# Mutating a nanobody against a FluMu N-terminal domain protein

The starting design was a nanobody with no well-defined position on its target, a Mu-like prophage FluMu N-terminal domain-containing protein from Hyphomicrobiales. All structures and binding changes described here were computed, and none was confirmed by measurement.

Target sequence: MKTVTILSDFSGYPNGKDERVFAKGDEPELSNEYADLLVSKGLAREVATPKSPAKAEPATPAQKDADA

Starting nanobody: QVQLVESGGGLVQAGGSLKVSCAASGRTFSINLMAWFRQAPGKEREFVSGISRGGRTKYADSVKGRFTISRDNTKNTVSLQMDSLKPEDTAVYYCAADDHPHLDMSIAAAYDYWGQGTQVTVSS

A model of the two together, with the target as the first chain:
């Protein structure tokens, strides 16, 4: 499950049979597959942005201390 | 990849009837939703009618009772029978399709595949 922000009003069928109405600004919790579909169609965006350590892995200057 | 080609458009008098068709080619076995949208000059594209692979249909209120969508899964075609045509039905009619059945058919954003359109003109 993941949470998304709905970007426009629309209706869908997350389970294939039951209609569910989504309103702009809603933050529903949806299955990963359905959330990804909505994002791919531009109807939603994920609430949490993945964070990568910005060059914190071996790219940190931890191993090049020789100095100058 | 799916290609969509519309046909059957033309000029018809108000009160008349016309049938437009859309043929899909390419990887058509995965197609679930098929729909018709239309756009008149100077107006936004609007939903007309849609049909799922299982036969679920939807119609815009402005065409309900006058237009009938049907689908031939063997030929991968969708047709729109348009009866009691009015001048305000004049537009370019676009066929649209998508693999995913889990969105409302009326949403243009739901469709990845689009045809080039066929002109329907209704004169008084």

Residues are numbered sequentially along each chain, not by an antibody scheme. Mutations were always in the nanobody, and each variant was compared with the parent sequence, the best design up to that point.

1. A109D and D112T added an acid at one CDR3 position and removed one at another. Neither original residue had an assignable contact. The pair was predicted to be deleterious and was dropped. The variant also lacked a reliable pose, leaving no structural explanation.

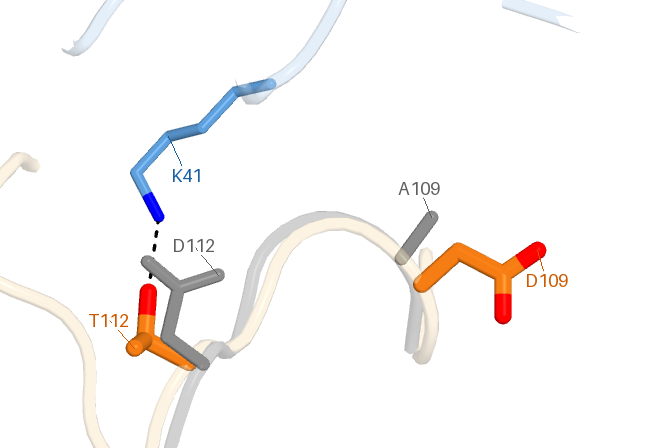
A109D and D112T near target Lys41, with the old binder laid onto the new pose (old side chains gray, new ones orange, target residues blue). These views use one predicted model apiece and draw its polar contacts as dashes; a bond that most other predictions lack is treated as absent in the text.

2. D104E lengthened an acidic CDR3 side chain that had no known partner. Predicted binding was essentially unchanged, and the parent sequence stayed. The nanobody's placement remained uncertain.

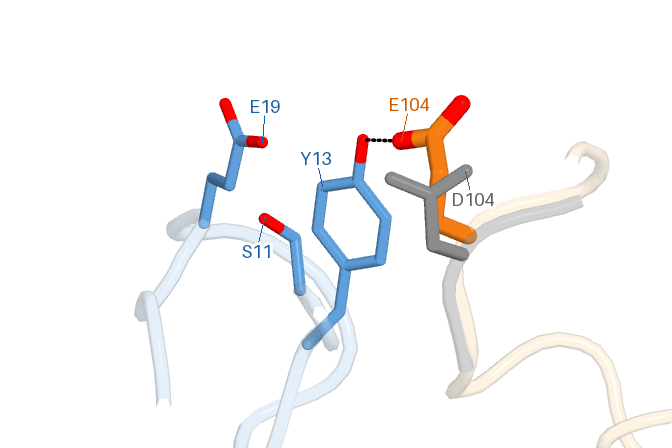
D104E with target Ser11, Tyr13 and Glu19.

3. L103I exchanged a CDR3 leucine, likewise without defined contacts, for its isomer. This was predicted to boost binding greatly, and the variant became the parent sequence. A credible pose emerged, with Ile103 nestled against target Leu37, Leu38 and Lys41 in a helix and Leu43 in a loop. Isoleucine branches closer to the backbone and favors extended conformations, which may have helped CDR3 fit this largely nonpolar patch.

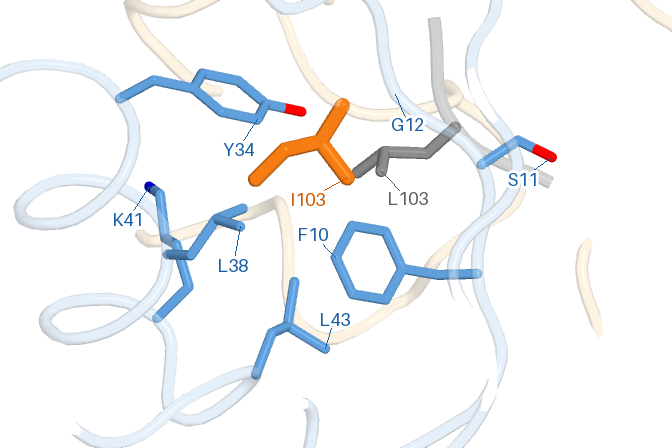
L103I with target Phe10, Ser11, Gly12, Tyr34, Leu38, Lys41 and Leu43.

4. I107D put an acid in place of a CDR3 isoleucine that rested on Phe10, in a target strand. The mutation was predicted to be severely damaging and was discarded. The defined pose was lost, plausibly because a carboxylate is costly to shield from water and makes a poor partner for the face of a phenyl ring.

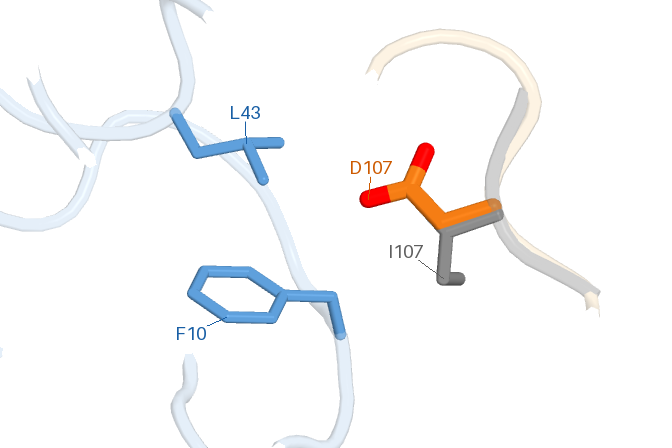
I107D laid onto the earlier design's pose, with target Phe10 and Leu43.

5. S52K introduced a long, positive side chain in CDR2, where serine had made no consistent target contact. It was predicted to be neutral and was not kept. Lys52 found no lasting partner either, which probably explains the tolerance. Elsewhere, nanobody His102 gained contact with target Gly16 and nanobody Asp112 settled against target Lys41, without evident benefit.

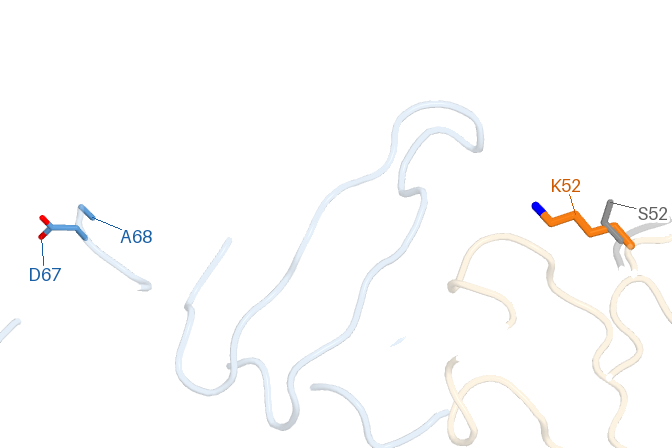
S52K with target Asp67 and Ala68.

6. D104Y replaced an aspartate that lay against target Ser11, shared a backbone-to-backbone hydrogen bond with it, and sat near the like charge of target Glu19. Predicted binding was sharply reduced, so Asp104 stayed. The variant could not be placed reliably. Although tyrosine removed the charge, its bulky ring may have disturbed the close approach to the target strand.

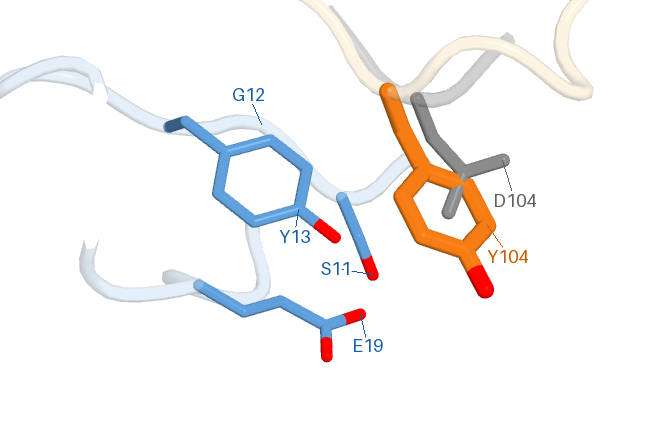
D104Y with target Ser11, Gly12, Tyr13 and Glu19.

7. N32T changed a CDR1 asparagine that had no persistent contact with the target. The mutation was predicted to be strongly deleterious and was set aside. The pose became uncertain, a result the contacts did not explain.

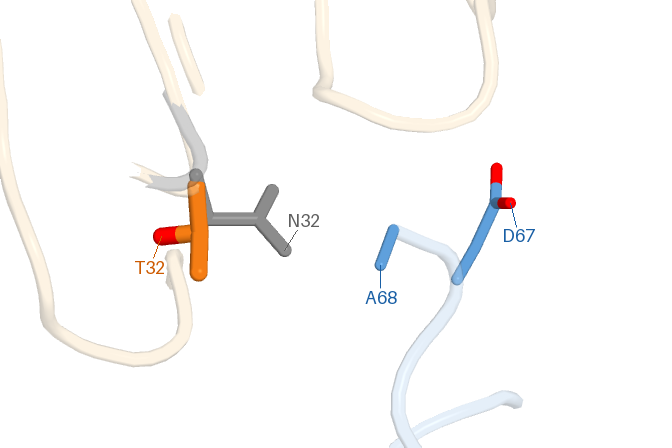
N32T laid onto the earlier design's pose, with target Asp67 and Ala68.

8. N32W placed a large aromatic ring at the same CDR1 position outside the interface. It was predicted to diminish binding, and the parent sequence was retained. Again no clear pose formed. With both threonine and tryptophan faring poorly, size alone seemed an unlikely cause.

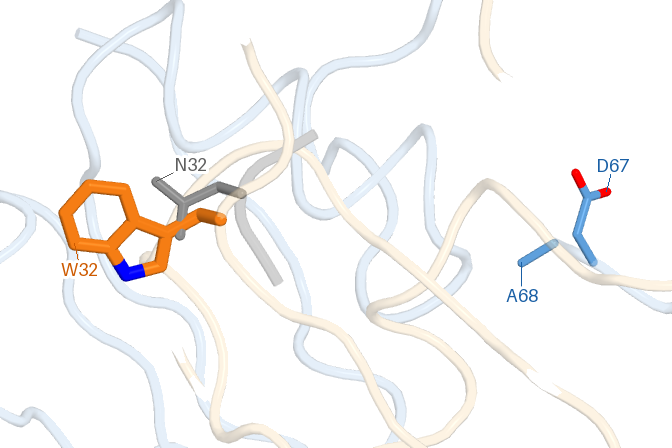
N32W with target Asp67 and Ala68.

9. D112E added a methylene to the CDR3 aspartate that formed a salt bridge with target Lys41. The change was predicted to be damaging and was not adopted. Glu112 only grazed the lysine. Since the charge was preserved, the longer side chain probably held it in a less useful place.

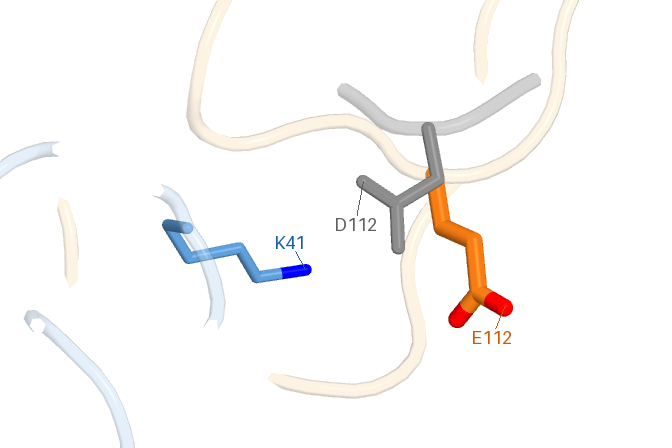
D112E with target Lys41.

10. D98Q and I103Y altered a second CDR3 salt bridge to target Lys41, along with the isoleucine lying against that lysine and target Leu37, Leu38 and Leu43. Together they were predicted to diminish binding greatly, and both were dropped. No dependable pose remained. The lost charge, crowding by tyrosine, or both could have been responsible.

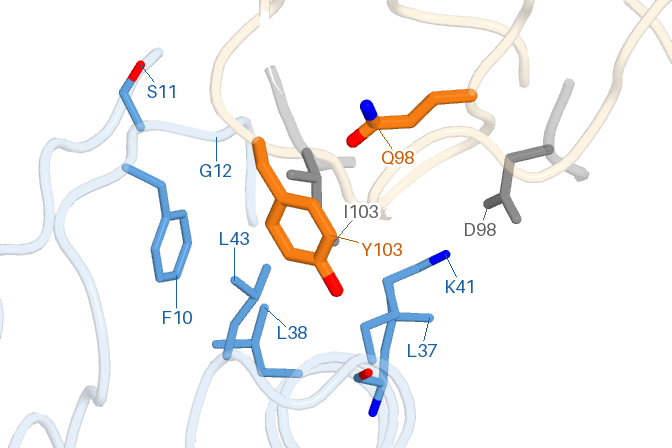
D98Q and I103Y with target Phe10, Ser11, Gly12, Leu37, Leu38, Lys41 and Leu43.

11. G54N and D112W changed a CDR2 glycine with no regular target contact and an aspartate paired with target Lys41. The combination was predicted to be highly deleterious and was rejected. The nanobody lost its defined position. Trading a salt bridge for a bulky ring was one possible cause, but restricting the backbone at the glycine could also have contributed.

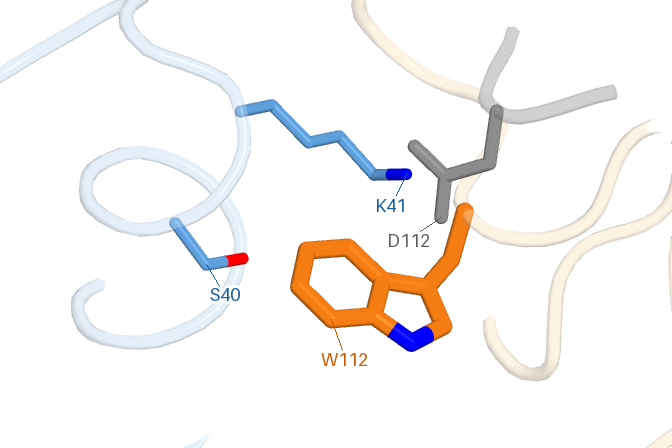
D112W with target Ser40 and Lys41.

12. N32K gave a positive charge to the CDR1 position where asparagine had no stable target partner. Predicted binding was reduced, and Asn32 remained. Lys32 made no sustained contact either. Asparagine had outperformed chemically diverse replacements, perhaps by supporting the nanobody's own loops, though the interface offered no evidence for this.

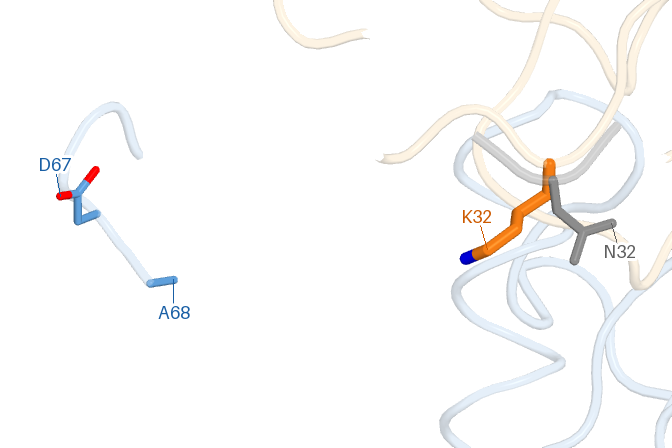
N32K with target Asp67 and Ala68.

13. H102L and I107V both lay in CDR3. His102 had leaned on target Tyr13 and Tyr34, with a backbone-to-backbone hydrogen bond to the former and a bond from its backbone to the latter, while Ile107 had touched target Phe10. The pair was predicted to be highly advantageous and entered the parent sequence. Leu102 kept both hydrogen bonds and the packing against Tyr34, though not against Tyr13. Val107 met target Leu43 as well as Phe10. A closer nonpolar fit was a reasonable explanation, but neither mutation could be credited alone.

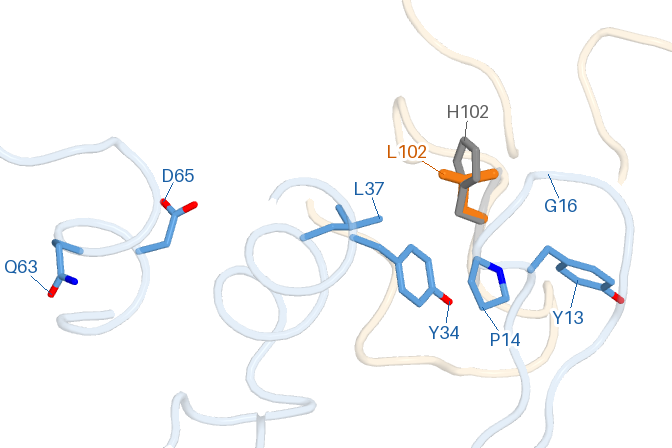
H102L with target Tyr13, Pro14, Gly16, Tyr34, Leu37, Gln63 and Asp65.

14. I103P substituted proline for the isoleucine now seated against target Leu37, Leu38 and Leu43. Predicted binding was greatly reduced, so Ile103 was kept. The pose was no longer resolved. Proline offers less nonpolar reach and constrains the backbone, which may have upset the hydrogen bonds made by the nanobody residues on either side.

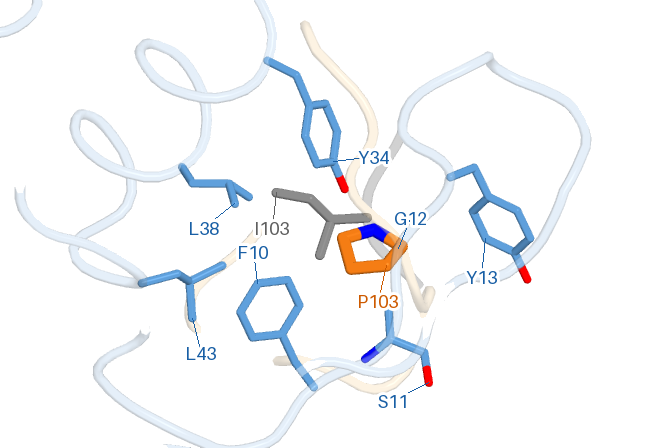
I103P laid onto the earlier design's pose, with target Phe10, Ser11, Gly12, Tyr13, Tyr34, Leu38 and Leu43.

15. H100S shrank a CDR3 histidine that touched Leu37 on the target helix. It was predicted to be beneficial and was carried into the parent sequence. Ser100 touched the same leucine, so no new partner accounted for the gain. The smaller side chain may have let the loop sit more comfortably against the helix.

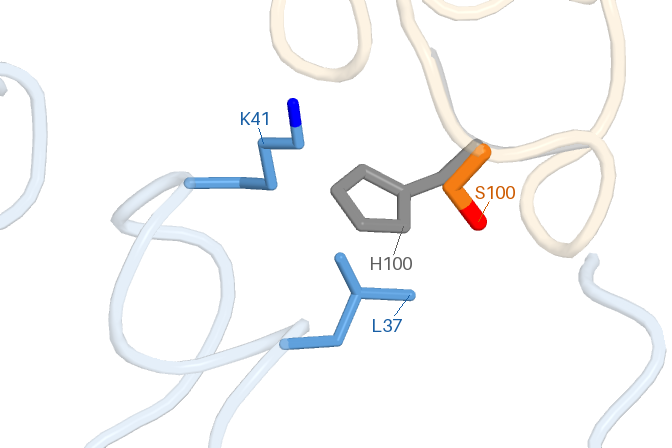
H100S with target Leu37 and Lys41.

16. D104E and D112S changed the aspartate bonded through its backbone to target Ser11, near target Glu19, and an aspartate salt-bridged to target Lys41. The pair was predicted to be tolerated, with no clear gain, and the parent sequence stayed. Glu104 preserved the Ser11 contacts and was no longer close to Glu19, while Ser112 hydrogen-bonded to Lys41. Relief of repulsion might have offset a weaker link to the lysine, or both changes might have mattered little.

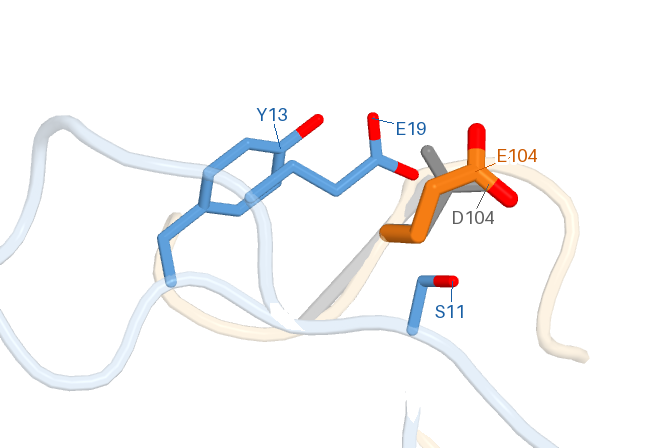
D104E with target Ser11, Tyr13 and Glu19.

17. V107W greatly enlarged the side chain lying against target Phe10 and Leu43. The mutation was predicted to be very damaging and was discarded. Trp107 still touched Phe10, reached target Asp9 and hydrogen-bonded to target Ser11, but it lost Leu43. The indole was probably too large for the space valine had occupied, and its new contacts did not compensate.

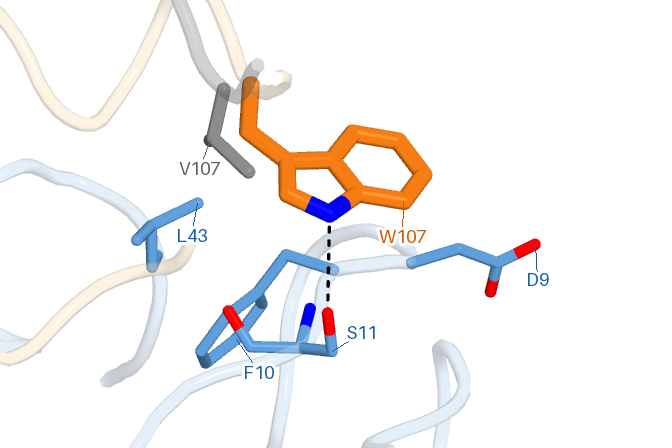
V107W with target Asp9, Phe10, Ser11 and Leu43.

18. A110K and Y111E placed opposite charges side by side in CDR3. The backbone of Ala110 had hydrogen-bonded to target Lys41, whereas Tyr111 had no consistent target contact. The pair was predicted to be strongly deleterious and was not kept. No trustworthy pose was found. Lys110 may have repelled the target lysine, or losing the tyrosine may have unsettled the loop.

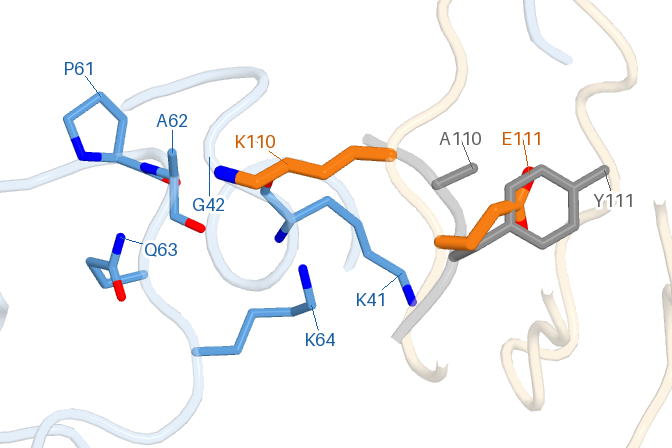
A110K and Y111E laid onto the earlier design's pose, with target Lys41, Gly42, Pro61, Ala62, Gln63 and Lys64.

The best design overall was variant 15, carrying H100S, H102L, L103I and I107V. Its predicted binding was greatly improved over the start, and its modelled interface was well defined, with all its steady contacts coming from CDR3.

Final nanobody: QVQLVESGGGLVQAGGSLKVSCAASGRTFSINLMAWFRQAPGKEREFVSGISRGGRTKYADSVKGRFTISRDNTKNTVSLQMDSLKPEDTAVYYCAADDSPLIDMSVAAAYDYWGQGTQVTVSS

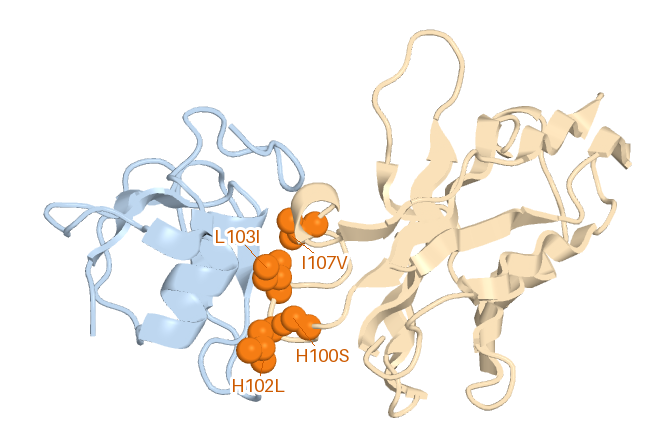
The whole final complex, with the target pale blue, the nanobody pale orange and the side chains that differ from the start as orange spheres.

The predictions favored modestly sized aliphatic side chains on this target's nonpolar surface. Nanobody Ile103 covered target Leu37, Leu38 and Leu43, Leu102 lay against target Tyr34 and Leu37, and Val107 met target Phe10 and Leu43. Small nanobody residues bordered them, with Ser100 at target Leu37 and Ala109 at target Leu43.

Polar contacts flanked this patch. The backbone of nanobody Leu102 bonded to target Tyr13 and Tyr34, and that of Asp104 to target Ser11; glutamate was also tolerated at 104. Target Lys41 engaged nanobody Asp98 and Asp112 through salt bridges, as well as the backbone of Ala110. Aspartate suited position 112 better than glutamate, although serine was tolerated there alongside D104E.

The predictions argued against proline or a return to leucine at nanobody position 103, tyrosine at 104, aspartate or tryptophan at 107, and replacing Asn32 despite its lack of steady contacts. Bulky rings at 103 or 112, loss of the acid at 98, and charges at 109 to 111 were also suspect, but appeared only in paired mutations. Overall, they favored a compact, nonpolar CDR3 surface with its backbone hydrogen bonds intact and short acidic side chains facing target Lys41.